The target is an antitoxin Xre/MbcA/ParS-like toxin-binding domain-containing protein from Pollutimonas.

Target sequence: MDPIERILVVQHGIEAENFTNVAQSMRLSKERVAAILGMGASTLDRKIQTKKLLTTDQSERLVATAKLIGQVQTMVEESGDPKGFDAAQWFATWLDKPLSALGGHKPAEIMNTAEGRELVSKLLSTAQSGAYV

Starting nanobody, numbered sequentially along the chain: QVQLQESGGGLVQPGGSLRLSCAASGDISSFNLMGWYRQAPGHQRELVAVKNRRGITVYTESVKGRFTISRDNARKMVYLQMNSLKPEDTAVYYCNARKYGIKNGGEVADHYWGQGTQVTVSS

This is the structural model for those sequences.
Amino acid sequence: MDPIERILVVQHGIEAENFTNVAQSMRLSKERVAAILGMGASTLDRKIQTKKLLTTDQSERLVATAKLIGQVQTMVEESGDPKGFDAAQWFATWLDKPLSALGGHKPAEIMNTAEGRELVSKLLSTAQSGAYV
Amino acid sequence: QVQLQESGGGLVQPGGSLRLSCAASGDISSFNLMGWYRQAPGHQRELVAVKNRRGITVYTESVKGRFTISRDNARKMVYLQMNSLKPEDTAVYYCNARKYGIKNGGEVADHYWGQGTQVTVSS
């Protein structure tokens, strides 16, 4: 997706059902994903049930998560045979692994800020040399 | 499904104006972006203008200040007002609608296209 177009989509807001898709794809509860992203679970449930748009902030968090999952998929496609690989499930599992680069903290702990998500993207790129070959 | 049909193309002299229209049928309520692309012979299709449902608009640099995208939601119409036309604007112009979604955790952007309308700018 073109970066300018992604900005316009986020500013508009995306359908709340996209949150359900991310949670289902990661095989995590909605409550767990909301906690990871720093979002209120009760507000999300109401918006999902009423088929509302997420706020700009909620949309940015969710779109950034989908972008990170896409980064994982691309890395596997460039490094090997991606057949049967589940990028969303792999990412969810990886988020819960303590990393030495984080002083033993988990990537899930820094997903609630934009700076944290940028650092997660960099950590994924660094992990490529050890994890996918 | 959504159907898009363009009209309003034609031959015009340099410096002239045209207004393109795009009629949408079907349910467009879920589409995040609507806009216009163009393709000249031997070139790739390129973005001209897009507008989200809140009215925020992006134009390609070469048309800024000359082209204006607008939308009539009640009539399901999207327009492109093209002023100060140049020979470089000669192309087939396509209406486009986009639906953003997430599938299997990844981003998906579905495109829906019209058939195109020819715009020719020549003396």
């Amino acid at each position: 997706m073109d970066p300018i177009e992604r900005i316009l989509v986020v500013q508009h807001g995306i359908e709340a059902e996209n949150f359900t898709n991310v949670a289902q794809s990661m095989r995590l509860s909605k409550e767990r994903v909301a906690a990871i992203l720093g979002m209120g679970a009760s507000t999300l449930d109401r918006k999902i049930q009423t088929k509302k748009l997420l706020t700009t902030d909620q949309s940015e968090r969710l779109v950034a998560t989908a972008k990170l999952i896409g980064q994982v998929q691309t890395m596997v496609e460039e490094s090997g045979d991606p057949k049967g690989f589940d990028a969303a499930q792999w990412f969810a599992t990886w988020l819960d692994k303590p990393l030495s680069a984080l002083g033993g903290h988990k990537p899930a702990e820094i997903m609630n800020t934009a700076e944290g998500r940028e650092l997660v993207s960099k950590l994924l790129s660094t992990a490529q040399s050890g994890a996918y070959v | 499904q959504v159907q898009l049909q363009e009209s309003g193309g034609g031959l015009v002299q340099p410096g002239g104006s045209l207004r393109l229209s795009c009629a949408a049928s079907g349910d467009i309520s879920s589409f995040n972006l609507m806009g216009w692309y163009r393709q000249a012979p031997g070139h790739q299709r390129e973005l001209v203008a897009v507008k989200n449902r809140r009215g925020i608009t992006v134009y390609t640099e070469s048309v800024k200040g000359r082209f204006t995208i607008s939308r009539d939601n009640a009539r399901k119409m999207v327009y492109l007002q093209m002023n100060s036309l140049k020979p470089e604007d000669t192309a087939v112009y396509y209406c486009n609608a986009r639906k953003y979604g997430i599938k299997n955790g990844g981003e998906v952007a579905d495109h829906y296209w019209g058939q195109g309308t020819q715009v020719t700018v020549s003396s």

Every structure and every change in binding described here is computed, not measured.

## Round 1: G106L

For the G106L variant, the predicted verdict is an improved binder. Position 106 lies in the nanobody's CDR3, where the original glycine only grazes A66 of the target. Leucine reaches farther along that helix and settles against I69 and Q73. The likely benefit is that a branched, nonpolar side chain covers hydrophobic surface that glycine has no means of reaching. G106L becomes the reference, the best design so far, on which the next mutation is made.

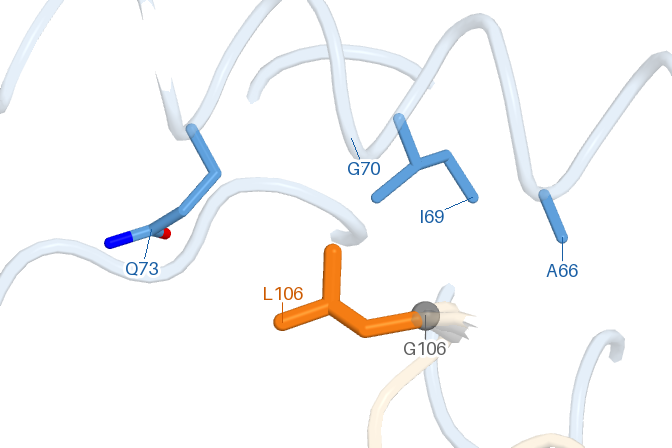
G106L beside target residues A66, I69, G70 and Q73, with the old side chain in gray, the new one in orange and the target's residues in blue. Here and below, any dashes link polar atoms that lie close in one sampled model; the description keeps to bonds found in a majority of the models.

## Round 2: Y100I

One would expect the Y100I variant to bind much more weakly than the reference. Y100, also in CDR3, rests against the target's M1, V9, I14 and V63, a nonpolar cluster assembled from distant parts of the sequence. With isoleucine there, the complex cannot be modelled with confidence, so we have no new contacts to inspect. Plausibly, a short side chain that branches close to the backbone cannot fill the space as the flat ring does. The reference keeps its tyrosine.

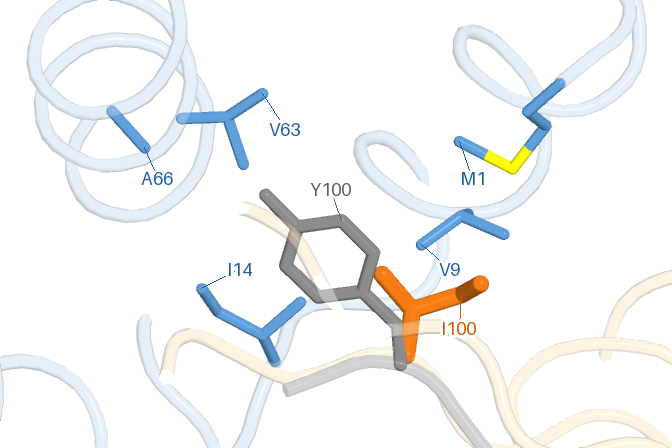
Y100I with target residues M1, V9, I14, V63 and A66.

## Round 3: S30K

The predicted outcome of S30K is no real change in binding. Serine 30 in CDR1 only brushes the target's loop residue E15, and the longer lysine lies against it more fully. The charges are complementary, but the model shows no salt bridge. A loose contact at the edge of the interface probably gains too little to pay for restraining a flexible side chain. S30K is left behind.

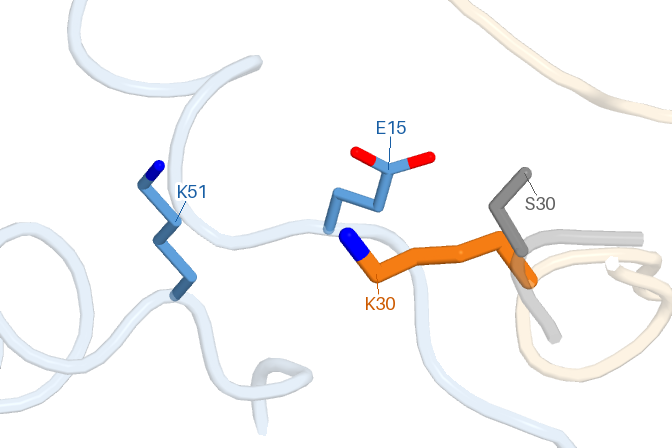
S30K with target residues E15 and K51.

## Round 4: R54T

What R54T does to predicted binding is leave it about as it is. In the reference, this CDR2 arginine leans on the target's H12 and donates a hydrogen bond to the backbone of Q11. Threonine keeps the H12 contact and gives up the hydrogen bond. That bond therefore seems to be worth little, perhaps because water can satisfy the same groups. With nothing gained, R54 stays.

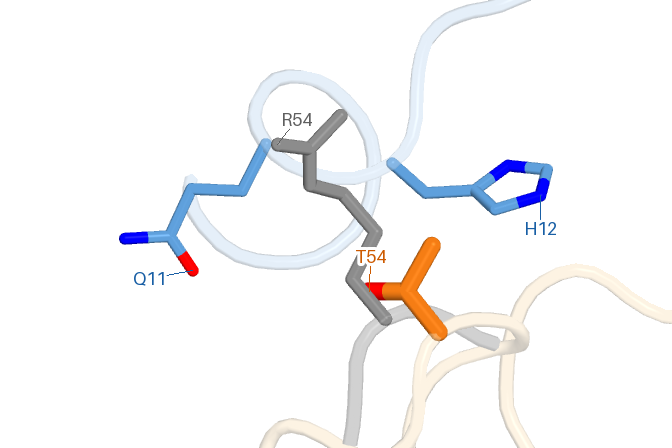
R54T with target residues Q11 and H12.

## Round 5: Y100L

On this prediction, Y100L would make binding far weaker. Leucine meets the same target residues as tyrosine: M1, V9, I14 and V63. Elsewhere, the binder's K99 picks up a salt bridge with the target's E15, while N52 and R54 in CDR2 stop resting against H12.

Touching the same residues is evidently not the same as fitting them. Taken with the isoleucine result, this suggests that the site needs the size and shape of the ring as well as nonpolar character, and that a smaller side chain may let the binder sit differently. The new salt bridge does not rescue the variant, and Y100 is retained.

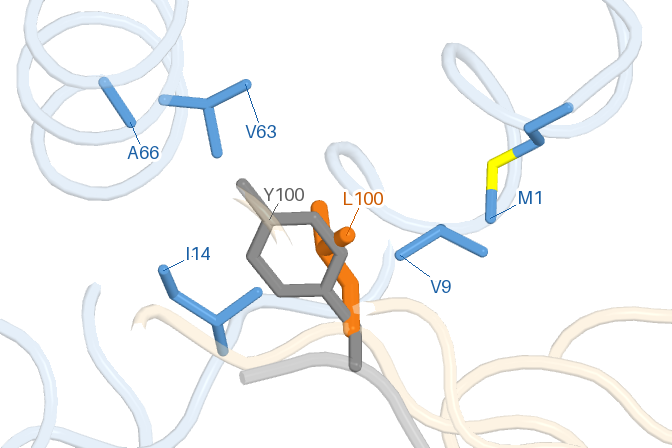
Y100L with target residues M1, V9, I14, V63 and A66.

## Round 6: G101Y

With G101Y, predicted binding goes up. Glycine 101 in CDR3 makes only glancing contact with the target's N18, and tyrosine, for all its bulk, does no more. The contacts do not explain the gain. Replacing a glycine can restrict a loop's motion, but that is only a conjecture here. G101Y joins G106L in the reference.

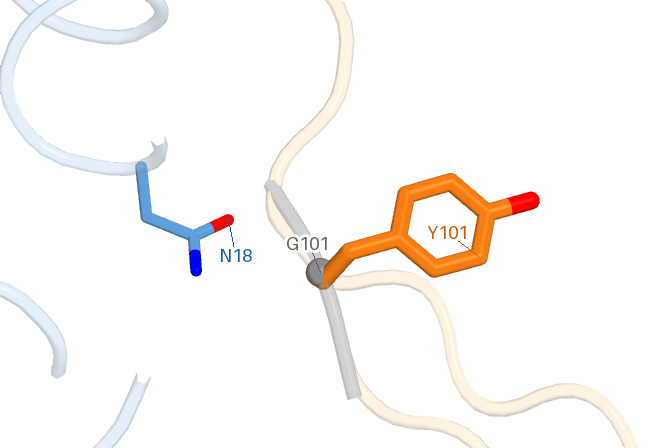
G101Y with target residue N18.

## Round 7: A109E

The A109E variant comes out of the prediction as an equivalent binder. Alanine 109 in CDR3 has no lasting contact with the target, whereas glutamate extends to M1. Its carboxylate makes no salt bridge, however, and a charged side chain is an indifferent partner for methionine. Contact with a potentially mobile chain end may also count for little. The alanine is kept.

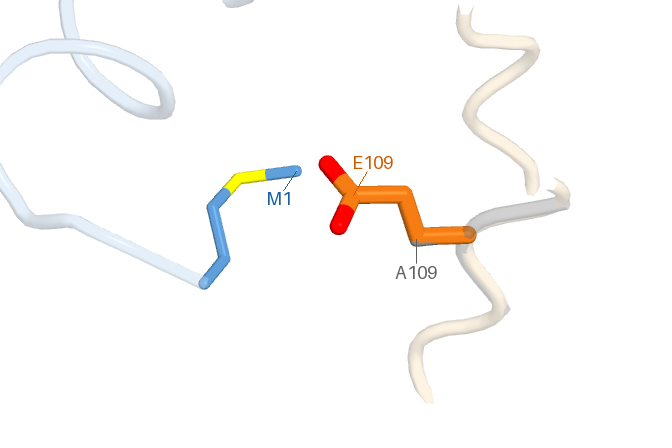
A109E with target residue M1.

## Round 8: G105Y

We would expect G105Y to bind far less tightly than the reference. Glycine 105 in CDR3 hydrogen-bonds through its backbone to S25, on a target helix. The tyrosine variant gives no reliable model of the complex. A backbone bond requires a close approach, so there may be no room for a ring, or the loop may need a conformation that only glycine adopts easily. The mutation is discarded.

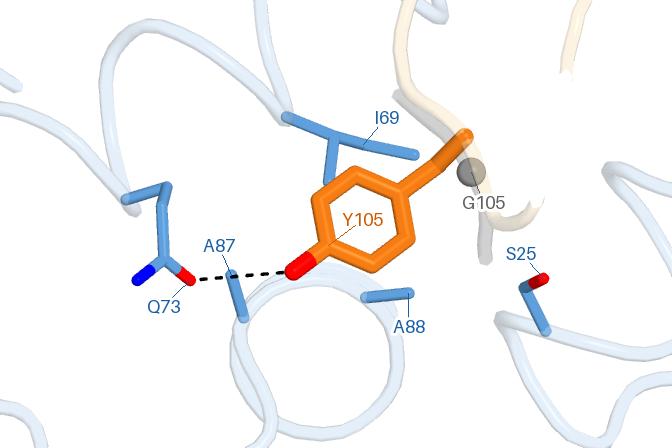
G105Y with target residues S25, I69, Q73, A87 and A88.

## Round 9: R53N/Y100W

The computed outcome of R53N/Y100W is a loss of binding. In CDR2, asparagine 53 lies against the target's H12 just as the arginine does. In CDR3, tryptophan keeps tyrosine's partners, M1, V9, I14 and V63. The binder's I102 gains side-chain contact with the target's N21, and its I56 comes away from L8.

The loss is smaller than with leucine or isoleucine at 100, which would fit a preference for an aromatic ring there. But neither mutation is tested alone, so we cannot say whether the larger ring, the missing arginine or both are responsible. Neither is carried forward.

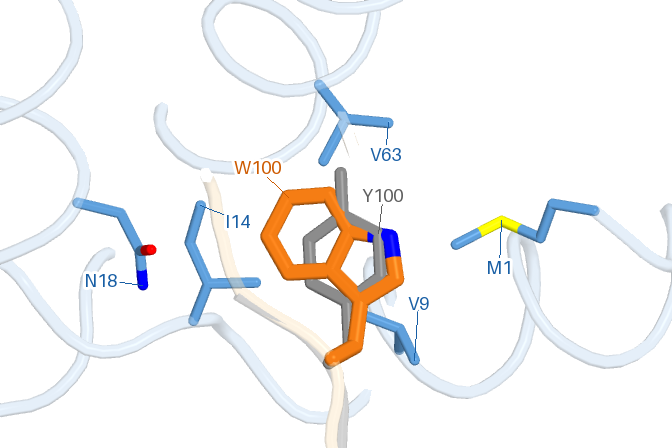
Y100W with target residues M1, V9, I14, N18 and V63.

## Round 10: G105L

What G105L does to modelled binding is weaken it severely. As with tyrosine, no trustworthy arrangement of the complex emerges, so the backbone hydrogen bond from the binder's G105 to the target's S25 has no counterpart to examine. An aromatic and an aliphatic side chain now give the same result, which points to a need for very little bulk or for glycine's backbone freedom. Leucine is favored one position along, at 106, so the constraint is highly local. G105 remains.

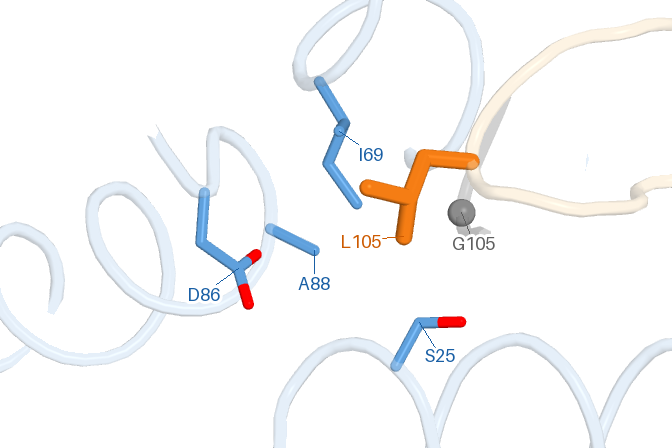
G105L with target residues S25, I69, D86 and A88.

## Round 11: I56N/V58A

By this prediction, I56N/V58A would make binding stronger. Both positions are in CDR2 and face the target's first helix. Isoleucine 56 touches L8 and Q11, while asparagine retains only Q11. Alanine 58 still reaches I4 and L8, as valine does. The binder also loses the hydrogen bond from R54 to the Q11 backbone and the close packing of R98 against the target's E5.

A gain accompanied only by lost contacts has no direct explanation. Smaller side chains might let the helix seat more comfortably, and an amide is a reasonable neighbor for glutamine, but neither mutation can be credited separately. Both enter the reference.

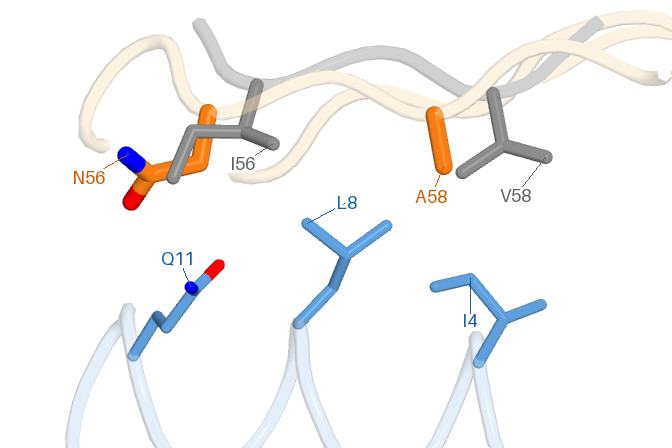
I56N/V58A with target residues I4, L8 and Q11.

## Round 12: H111R

With H111R, predicted binding stays put. Histidine 111 in CDR3 makes no consistent contact with the target, and arginine reaches across to form a salt bridge with E5. That looks attractive, but the binder's R98 already pairs with this glutamate. A second positive charge may add little once the cost of stripping water from it is paid. The reference keeps H111.

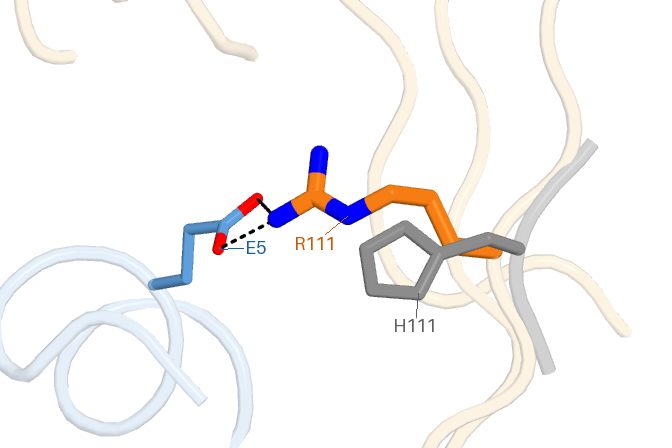
H111R with target residue E5.

## Round 13: N32H

The prediction for N32H is an improved binder. Asparagine 32 in CDR1 only skims the target's V9, H12 and G13, where the first helix runs into a loop. Histidine sits against H12 and forms a hydrogen bond with E15. Farther away, the binder's A109 comes into contact with the target's M1.

An imidazole offers a flat face for packing and a nitrogen for hydrogen bonding in one fairly rigid group. That probably suits this polar corner better than the flexible lysine tried at position 30, which reaches E15 without bonding to it. N32H is carried forward.

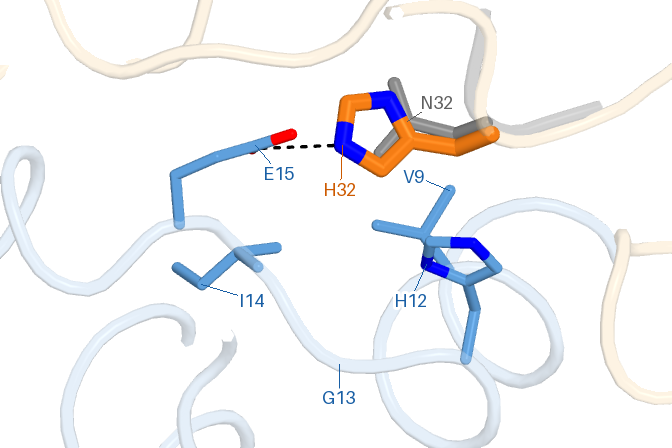
N32H with target residues V9, H12, G13, I14 and E15.

## Round 14: R98L

One would expect R98L to bind more tightly than the reference. Arginine 98, near the start of CDR3, forms a salt bridge with the target's E5, and leucine replaces that with simple packing against the same residue. Contact with the target's I4 also passes from the binder's A58 to L47 in the framework.

Why would giving up a salt bridge help? E5 is close to the target's nonpolar M1 and V9, and burying an arginine in such surroundings may cost more than the ion pair returns. The glutamate also keeps a polar partner in the binder's framework residue Y37. R98L goes into the reference.

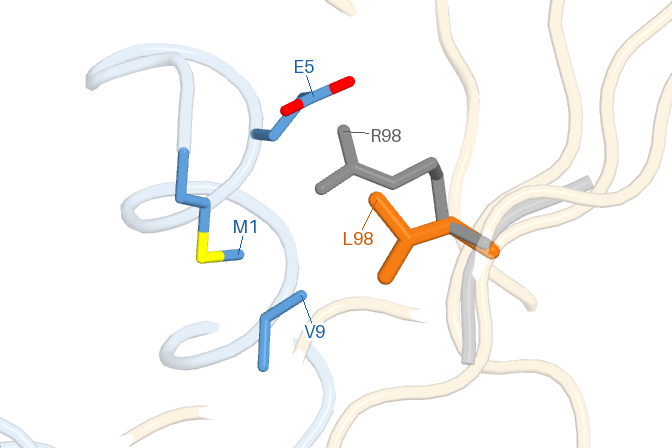
R98L with target residues M1, E5 and V9.

## Round 15: Y101G

The modelled outcome of Y101G is essentially unchanged binding. This reverses round 6, and again both side chain choices leave position 101 only just within reach of the target's N18. The earlier advantage of tyrosine does not reappear now that the binder has changed elsewhere. It may depend on the background or be less robust than it first looked, and the contacts cannot tell us which. Y101 stays, since the reversal brings no gain.

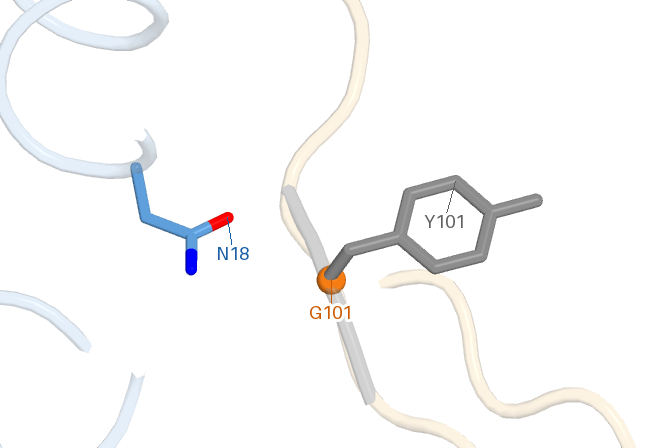
Y101G with target residue N18.

## Round 16: S30N

What S30N does to predicted binding is leave it much the same. In this background, neither serine nor asparagine at this CDR1 position keeps in touch with the target. Together with the lysine result, that suggests a peripheral position tolerant of different polar side chains. The serine is retained.

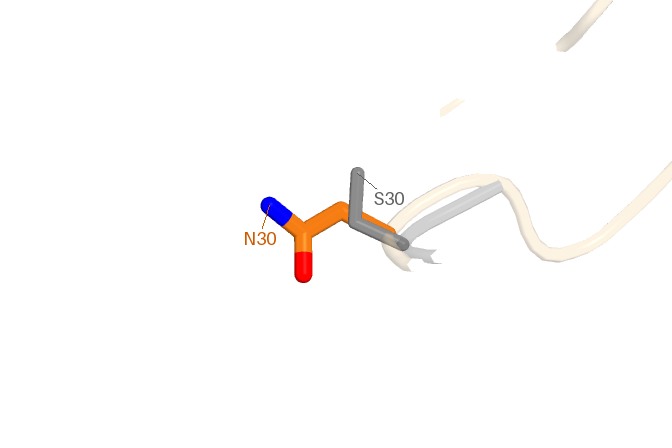
S30N, with no target residue near enough to be drawn.

## The final design and what the target favors

The best design is the reference from round 14, carrying N32H/I56N/V58A/R98L/G101Y/G106L. It is predicted to bind far better than the starting nanobody, and its interface is modelled with confidence.

Final sequence: QVQLQESGGGLVQPGGSLRLSCAASGDISSFHLMGWYRQAPGHQRELVAVKNRRGNTAYTESVKGRFTISRDNARKMVYLQMNSLKPEDTAVYYCNALKYYIKNGLEVADHYWGQGTQVTVSS

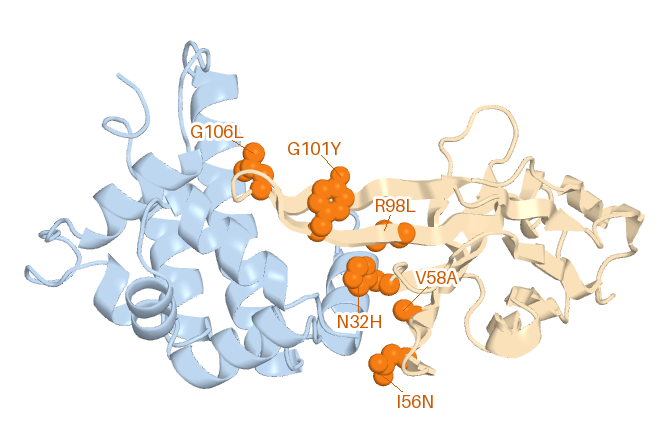
The whole final complex, with the target in pale blue, the binder in pale orange and the side chains that differ from the start as orange spheres.

The predictions favor a CDR3 that combines fitted nonpolar side chains with a closely approaching backbone. Tyrosine is preferred at 100, against the target's M1, V9, I14 and V63, and leucine at 106, against I69 and Q73. Glycine is preferred at 105, where it joins I102 and N104 in making backbone hydrogen bonds along the target's N18, N21 and S25. The binder's I102 also contacts V22, L62 and A66, and its E107 pairs with R6, although neither position is tested by mutation.

Along the target's first helix, the models favor leucine over arginine at binder position 98, with Y37 hydrogen-bonding to E5. The binder's L33, L47, V50 and A58 together cover I4, L8 and V9, and the smaller N56/A58 pair is favored as a unit. At the end of that helix, CDR2 gathers around the target's H12, and histidine at binder position 32 engages both H12 and E15.

The predictions argue most strongly against aliphatic replacements for Y100 and bulky side chains at 105. They give no reward for added charge at 30, 109 or 111, even when a salt bridge forms.